# Tuning a minibinder against a Tol-Pal-associated thioesterase

The target is the Tol-Pal system-associated acyl-CoA thioesterase from Succinivibrionaceae, or possibly one domain of it. The site is a patch of strands and neighbouring loops, where valines and a proline lie among serines, lysines and arginines.

Target sequence: MNKKFFFSVRVYYEDTDAGGVVYNANYVKFLERARTEWLRAHGIEQHGLLEKGFGFVVVSMQVDFKRSARLDDELLVSCDISDVRASSAVFHQDITDSDGNVYVRATTKIASVDLNRKRPTGIPPEIKEVFLSECD

The starting design is a helical minibinder of 82 residues: GKHYTLEEVRDIVLSFVNAEEVDQEKVDAVFDALGAAADNGDKEAIELILSLLRRAAEEEGNKKALTMYEYAKDYVLYRAAQ

Structure prediction before any mutation:
Amino acid sequence: MNKKFFFSVRVYYEDTDAGGVVYNANYVKFLERARTEWLRAHGIEQHGLLEKGFGFVVVSMQVDFKRSARLDDELLVSCDISDVRASSAVFHQDITDSDGNVYVRATTKIASVDLNRKRPTGIPPEIKEVFLSECD
Amino acid sequence: GKHYTLEEVRDIVLSFVNAEEVDQEKVDAVFDALGAAADNGDKEAIELILSLLRRAAEEEGNKKALTMYEYAKDYVLYRAAQ
């Protein structure tokens, strides 16, 4: 039984505006880091894929900002994958704190892309198997 | 850039659909037509490409059209994100 994935982020000064809250765009960076680490945790290392001319590219994103985070907050970023298709999949991500307060709720569609031909390509079978096993 | 009439778009997609096997030149032609339509904001051409591929996949059981349909949808989004 796999435990739920979380990526921990501490809010630093660089993440905040003069009013002491995280700039909305920086939440998007937290979401990306979490997806990168989710892939790594499942044996999918994007550097190696990139060397072979393959990458996952974000093609759409919906982000709902629910609560402002502040300096020194510790946030937890989740990743759940669904809707696995021939050349795409969807990440559902929440940014929360340890008390369960939701700061951000996001949906991110990624596409598997042949970076040399600059067009979608099939998700490699071994990666697709991972995605499907986590999707159920 | 390149411009395709709806008649040209239809011919390109049907040539791909009607081929007995996957033909890389026809695949490339569909992507070229789709890319041109996306660049020009030609929603009617995009919908025509998608509908012809979907119809072949769903109504005729054409497996290569199903795969191409999924790629085509993702390609439109990918192209817009560039």

All structures and outcomes here are computed rather than measured, reflecting how a model judges each variant's interface.

At the start, the binder meets the target mainly through helix 4, using Glu70, Tyr71, Asp74, Tyr75, Leu77 and Tyr78. From helix 2, its Asp28 forms salt bridges with target Arg117 and Arg119, and its Phe31 rests against the latter. Each round alters the parent sequence, meaning the best design so far, and is compared with it.

## Round 1: Leu77→Arg + Tyr78→Gly

For this binder, Leu77→Arg + Tyr78→Gly is predicted to hinder binding. In the parent sequence, Leu77 lies against target Val59 and Lys109, while Tyr78 covers target Val57, Val113 and Lys118. The variant cannot be placed reliably, so its contacts are unknown. Arginine brings positive charge toward a lysine, and glycine removes a ring and tends to weaken helices. Either could be responsible, and neither is kept.

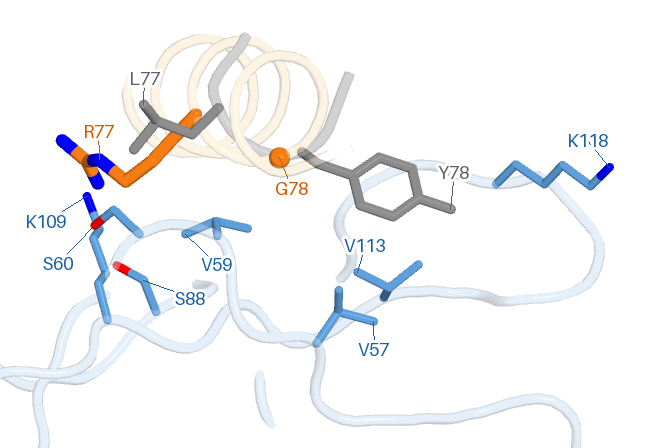
Leu77→Arg + Tyr78→Gly is overlaid on the parent's pose near target Val57, Val59, Lys109, Val113 and Lys118, with old side chains gray, new ones orange and target residues blue. Dashes in these pictures mark polar contacts in a single prediction; the discussion ignores those that don't recur across predictions.

## Round 2: Glu70→Asp + Leu77→Val

Placed in the parent sequence, Glu70→Asp + Leu77→Val shifts predicted binding unfavorably. The binder's Glu70 normally hydrogen-bonds to the backbone of target Ala86, but this variant's position is uncertain. Both changes shorten a side chain while preserving its character, so it may fall short of its partner: target Ala86 for the aspartate, Val59 for the valine. Their effects cannot be separated.

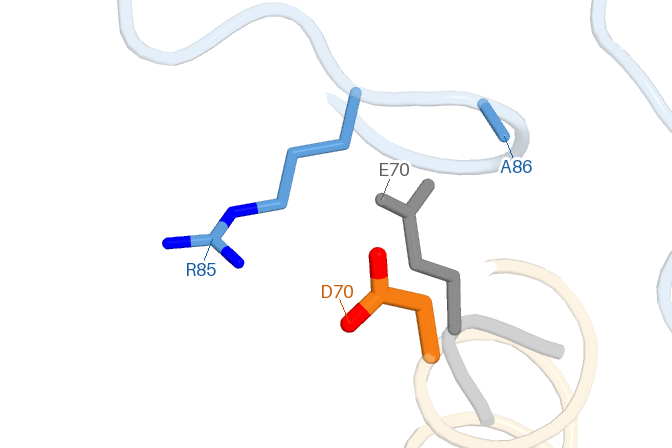
Glu70→Asp is shown beside target Arg85 and Ala86.

## Round 3: Leu77→Ile

Versus the parent sequence, the Leu77→Ile variant is expected to bind worse. No dependable arrangement of the complex emerges. Isoleucine matches leucine in size but branches closer to the backbone, as valine does. The contact with target Val59 and Lys109 may therefore depend on leucine's shape, or on its greater ease in a helix.

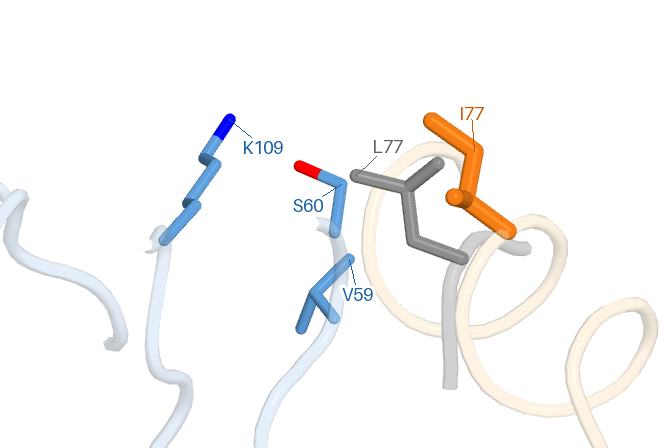
Leu77→Ile appears with target Val59, Ser60 and Lys109.

## Round 4: Asp23→Glu + Tyr71→Met

In the model, Asp23→Glu + Tyr71→Met makes the design bind the target worse. Asp23 sits in a binder loop without a lasting target contact. Tyr71 lies against target Ala86, Ser87, Thr121 and Gly122 and hydrogen-bonds to the Gly122 backbone. Methionine has neither ring nor hydroxyl, making it the likelier cause, although the changes come together and the new geometry is unresolved.

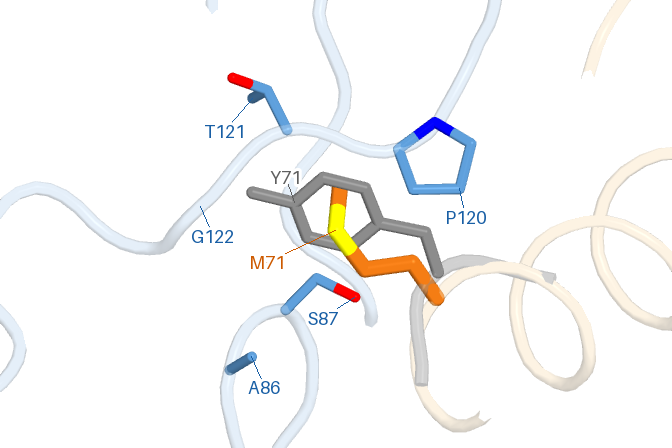
Tyr71→Met is drawn among target Ala86, Ser87, Pro120, Thr121 and Gly122.

## Round 5: Tyr71→His

Against the parent sequence, Tyr71→His likely loses on predicted binding. The model cannot settle where this variant sits. Histidine retains a ring and can form hydrogen bonds, but it is shorter and more polar than tyrosine. It may be unable to cover target Ala86 and Ser87 while also reaching Gly122.

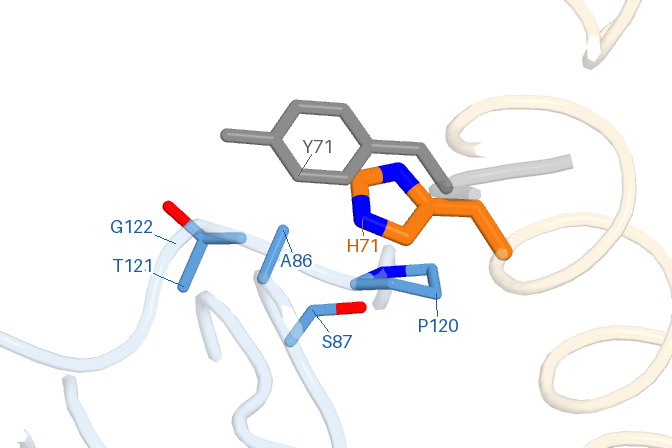
Tyr71→His is shown with target Ala86, Ser87, Pro120, Thr121 and Gly122.

## Round 6: Tyr71→Ala

For this binder, Tyr71→Ala hinders computed binding. Alanine suits a helix, but leaves only a methyl group where tyrosine spans two target loops, and no trustworthy placement results. Taken with methionine and histidine, this suggests that the spot favors tyrosine's combination of a broad ring and a distant hydroxyl. The binder keeps Tyr71.

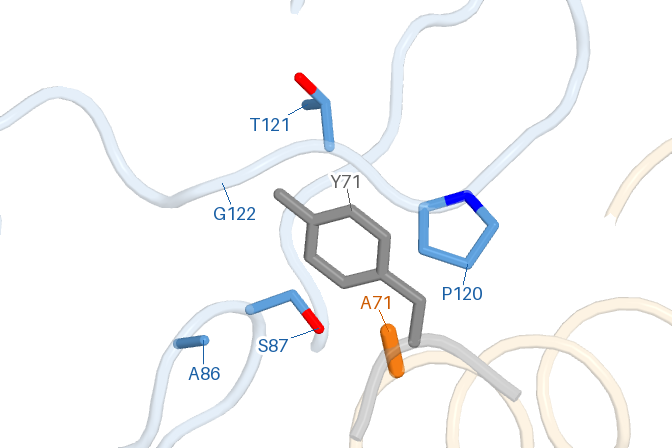
Tyr71→Ala appears beside target Ala86, Ser87, Pro120, Thr121 and Gly122.

## Round 7: Glu70→Trp

Introducing Glu70→Trp into the parent sequence moves modelled binding in an unfavorable direction. A bulky indole replaces the carboxylate that bonds to the backbone of target Ala86. Where the new ring would lie is unclear, but added surface apparently cannot substitute for a well-placed polar group at this loop.

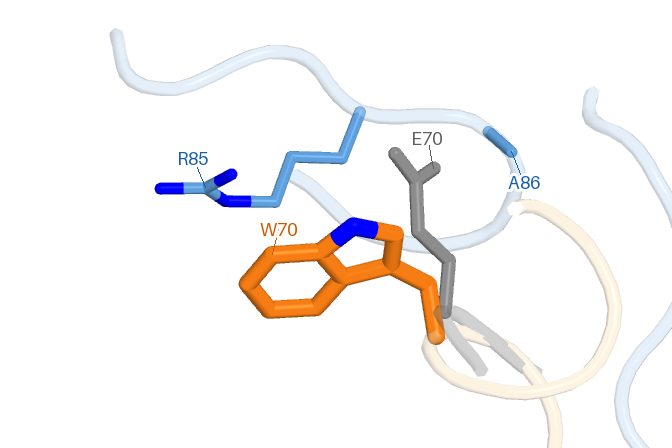
Glu70→Trp is drawn next to target Arg85 and Ala86.

## Round 8: Glu70→Val + Asp74→Phe

Compared with the parent sequence, Glu70→Val + Asp74→Phe is predicted to bind worse. The binder's Asp74 hydrogen-bonds to target Ser87 and Ser88, forms a salt bridge with Lys109 and touches Pro120. Nonpolar side chains cannot reproduce those polar bonds or the one made by Glu70, which plausibly explains why no convincing complex appears. The share of each change is unknown.

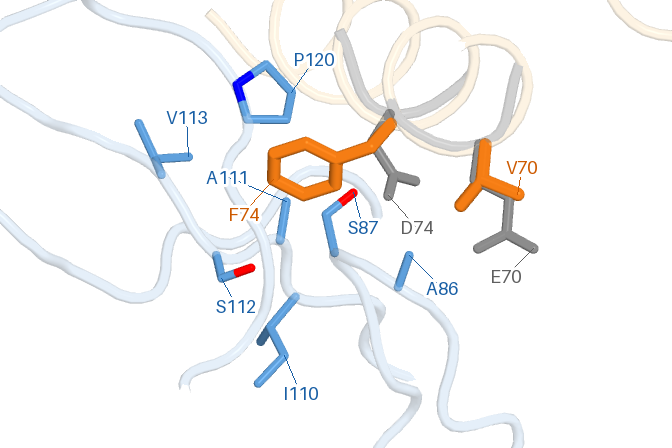
Glu70→Val + Asp74→Phe is overlaid on the parent's pose near target Ala86, Ser87, Ala111 and Pro120.

## Round 9: Ser51→Glu + Ala72→Ser

With Ser51→Glu + Ala72→Ser, the design is expected to bind the target about as well as before. Binder positions 51, in helix 3, and 72, in helix 4, have no persistent target contact in either version. A salt bridge appears elsewhere, between binder Asp32 and target Arg119, showing that an extra modelled contact need not bring an advantage. The parent sequence stays unchanged.

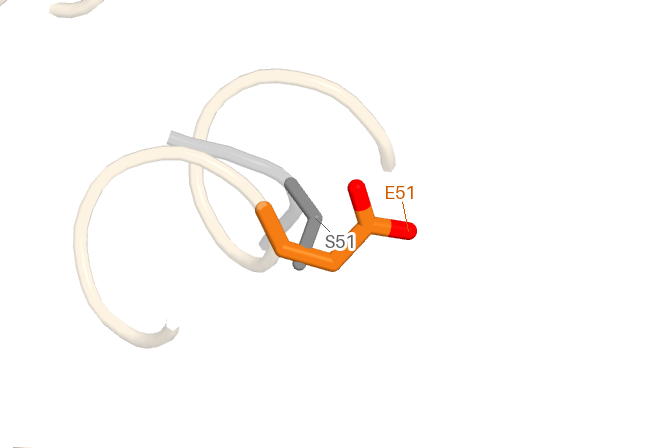
Ser51→Glu is shown with no target residue near enough to draw.

## Round 10: Tyr75→Asp + Tyr78→Gln

Against the parent sequence, Tyr75→Asp + Tyr78→Gln likely comes off worse in computed binding. The binder's Tyr75 normally rests on target Arg119 and Pro120, one helical turn from Tyr78. Aromatic faces suit proline, valine and the long stems of basic side chains. Smaller polar replacements probably give up that packing, though the variant's contacts are uncertain and neither change is isolated.

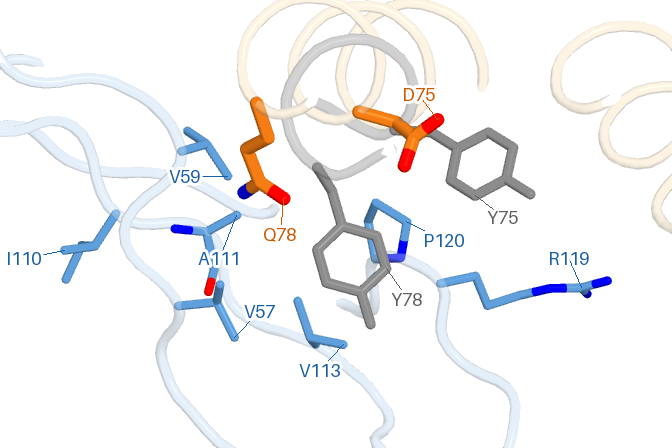
Tyr75→Asp + Tyr78→Gln is superimposed on the parent's pose by target Val57, Val59, Val113, Arg119 and Pro120.

## Round 11: Tyr75→Trp

In this binder, Tyr75→Trp is expected to hamper binding. The side chain remains aromatic, yet the model finds no firm seat for the variant. The space beside target Arg119 and Pro120 may fit a single ring better than tryptophan's fused pair.

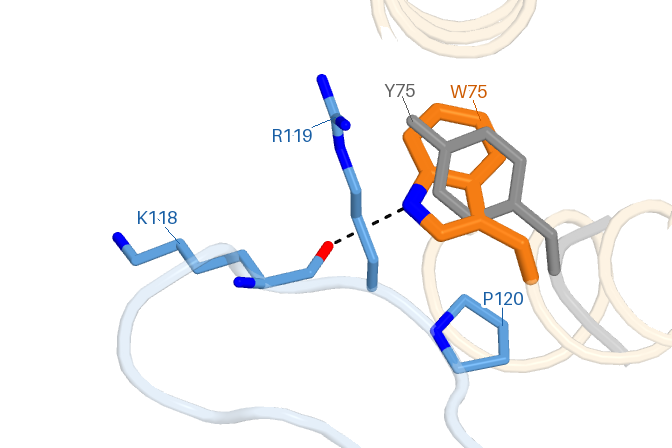
Tyr75→Trp appears with target Lys118, Arg119 and Pro120.

## Round 12: Tyr78→His

Tyr78→His, when placed in the parent sequence, shifts predicted binding for the worse. The bound arrangement is again in doubt. Like glycine and glutamine, histidine offers less nonpolar surface than tyrosine, and probably covers target Val57 and Val113 less well. The starting design remains the parent sequence.

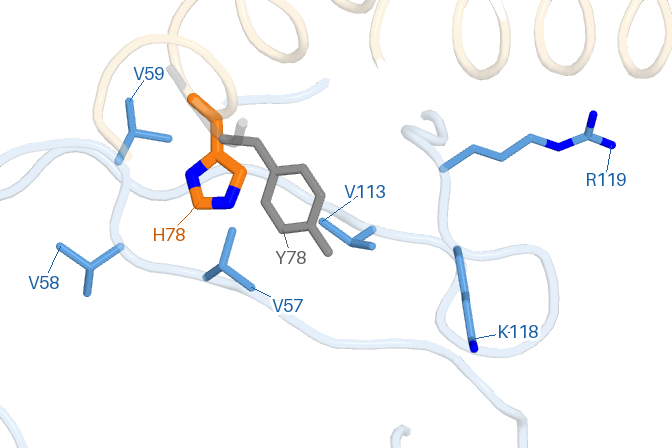
Tyr78→His is drawn among target Val57, Val58, Val59, Val113, Lys118 and Arg119.

## Round 13: Gln24→Glu

Versus the parent sequence, the Gln24→Glu variant is predicted to bind better. In binder helix 2, Gln24 only grazes target Arg117 and Arg119, and Glu24 merely brushes Arg119. Direct contacts do not explain the gain, although a negative charge could attract these arginines from a distance. Glu24 is carried forward.

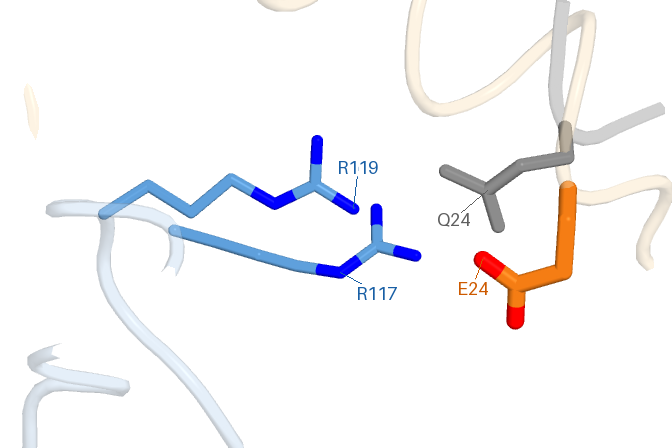
Gln24→Glu is shown near target Arg117 and Arg119.

## Round 14: Ala38→Leu

As modelled, Ala38→Leu makes the design bind the target better. This helix 2 position has no regular contact with the target before or after. Elsewhere, binder Glu70 now leans on target Arg85, and binder Tyr78 on target Arg119. Leucine might adjust how the binder's own helices fit together, but that is conjecture. Leu38 joins the parent sequence.

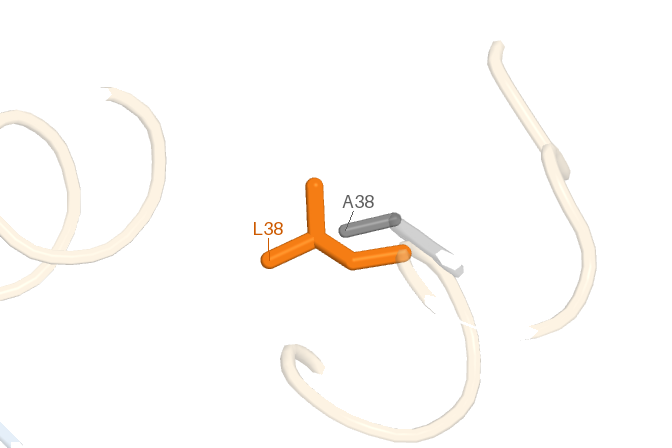
Ala38→Leu appears without target residues, as none lies close enough.

## Round 15: Lys63→Glu + Lys73→Glu

Against the parent sequence, Lys63→Glu + Lys73→Glu likely wins on predicted binding. Neither helix 4 lysine holds a consistent target contact, and nor does the new Glu63. Glu73, however, forms a salt bridge with target Arg85, and binder Glu70 gains one with the same arginine.

That pairing is an appealing explanation, but both reversals also make the binder more negative toward a basic site, so neither can take sole credit. Both are carried forward.

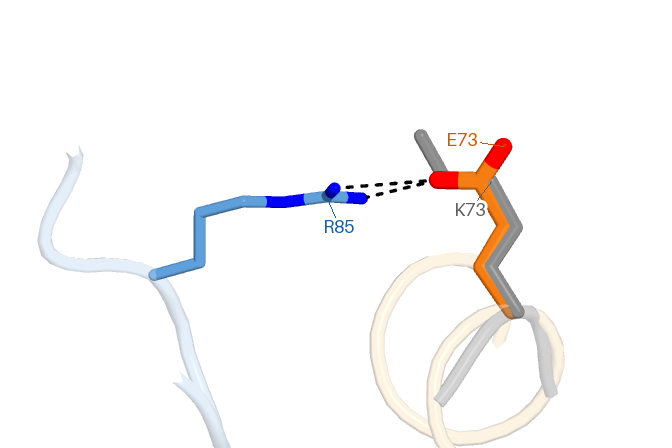
Lys73→Glu is drawn beside target Arg85.

## Round 16: Glu70→Ala

For this binder, Glu70→Ala is predicted to hinder binding severely. In the parent sequence, Glu70 now lies against target Arg85 and Ala86, pairing with the charge of the first and hydrogen-bonding to the backbone of the second. Alanine only skims target Ala86 and Ser87. Losing both polar links probably explains the large drop, and Glu70 stays.

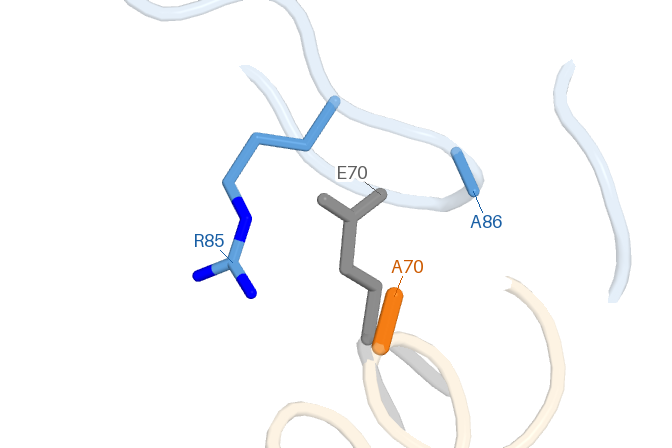
Glu70→Ala is shown with target Arg85 and Ala86.

## Round 17: Asp74→Gln

Placed in the parent sequence, Asp74→Gln causes a large unfavorable shift in computed binding. The variant cannot be positioned with any certainty. Glutamine lacks the charge to pair with target Lys109, and its extra length may misalign the bonds to Ser87 and Ser88. A preference for a short acid would also fit the earlier phenylalanine variant. Asp74 is retained.

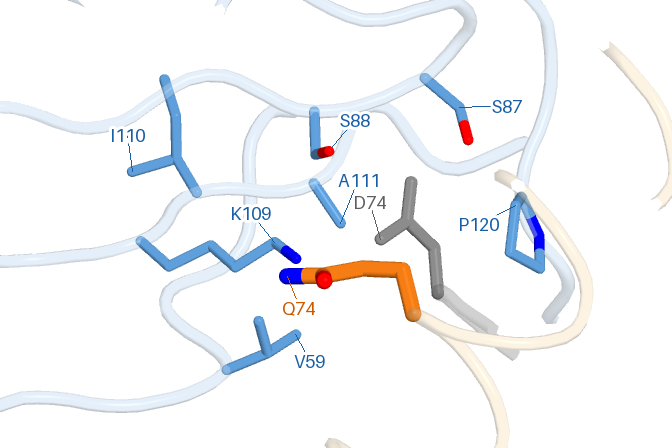
Asp74→Gln is overlaid on the parent's pose near target Ser87, Ser88, Lys109 and Pro120.

## The final design and what the target wants

The best design comes from round 15 and carries Gln24→Glu + Ala38→Leu + Lys63→Glu + Lys73→Glu. It is predicted to bind far better than the start, and its interface is modelled with confidence.

Final sequence: GKHYTLEEVRDIVLSFVNAEEVDEEKVDAVFDALGAALDNGDKEAIELILSLLRRAAEEEGNEKALTMYEYAEDYVLYRAAQ

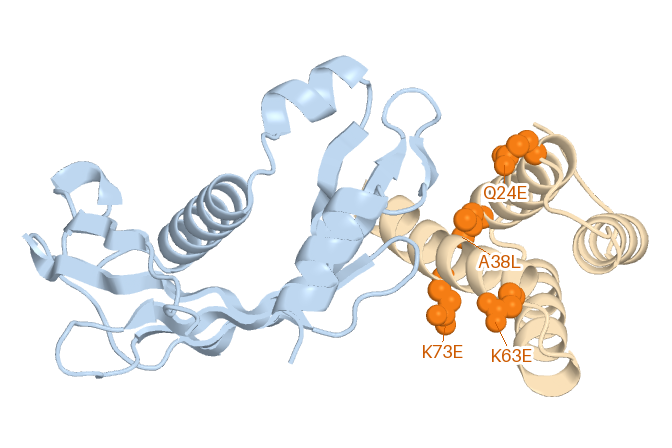
The whole final complex is shown with the target pale blue, the binder pale orange and the side chains that differ from the start as orange spheres.

The predictions favor keeping the nonpolar contacts of binder helix 4. Tyr71 spans the target loops around Ala86 and Gly122, Tyr75 meets target Arg119 and Pro120, Leu77 meets target Val59 and Lys109, and Tyr78 covers target Val57, Val113, Lys118 and Arg119. Shape appears to matter, since even related replacements fare worse: histidine at 71 or 78, tryptophan at 75 and isoleucine at 77.

They also favor acids facing the target's basic residues. Binder Asp74 engages target Lys109, Ser87 and Ser88, while binder Glu70 and Glu73 share target Arg85. Binder Asp28 and Phe31 complete the interface around target Arg119, though neither is tested by substitution.

The changes to avoid, on these predictions, are reshaping the tyrosines or Leu77 and neutralizing binder position 70 or 74. The predicted gains come from leaving that face intact and working around it, with leucine at 38, glutamate at 24, and glutamates introduced together at 63 and 73.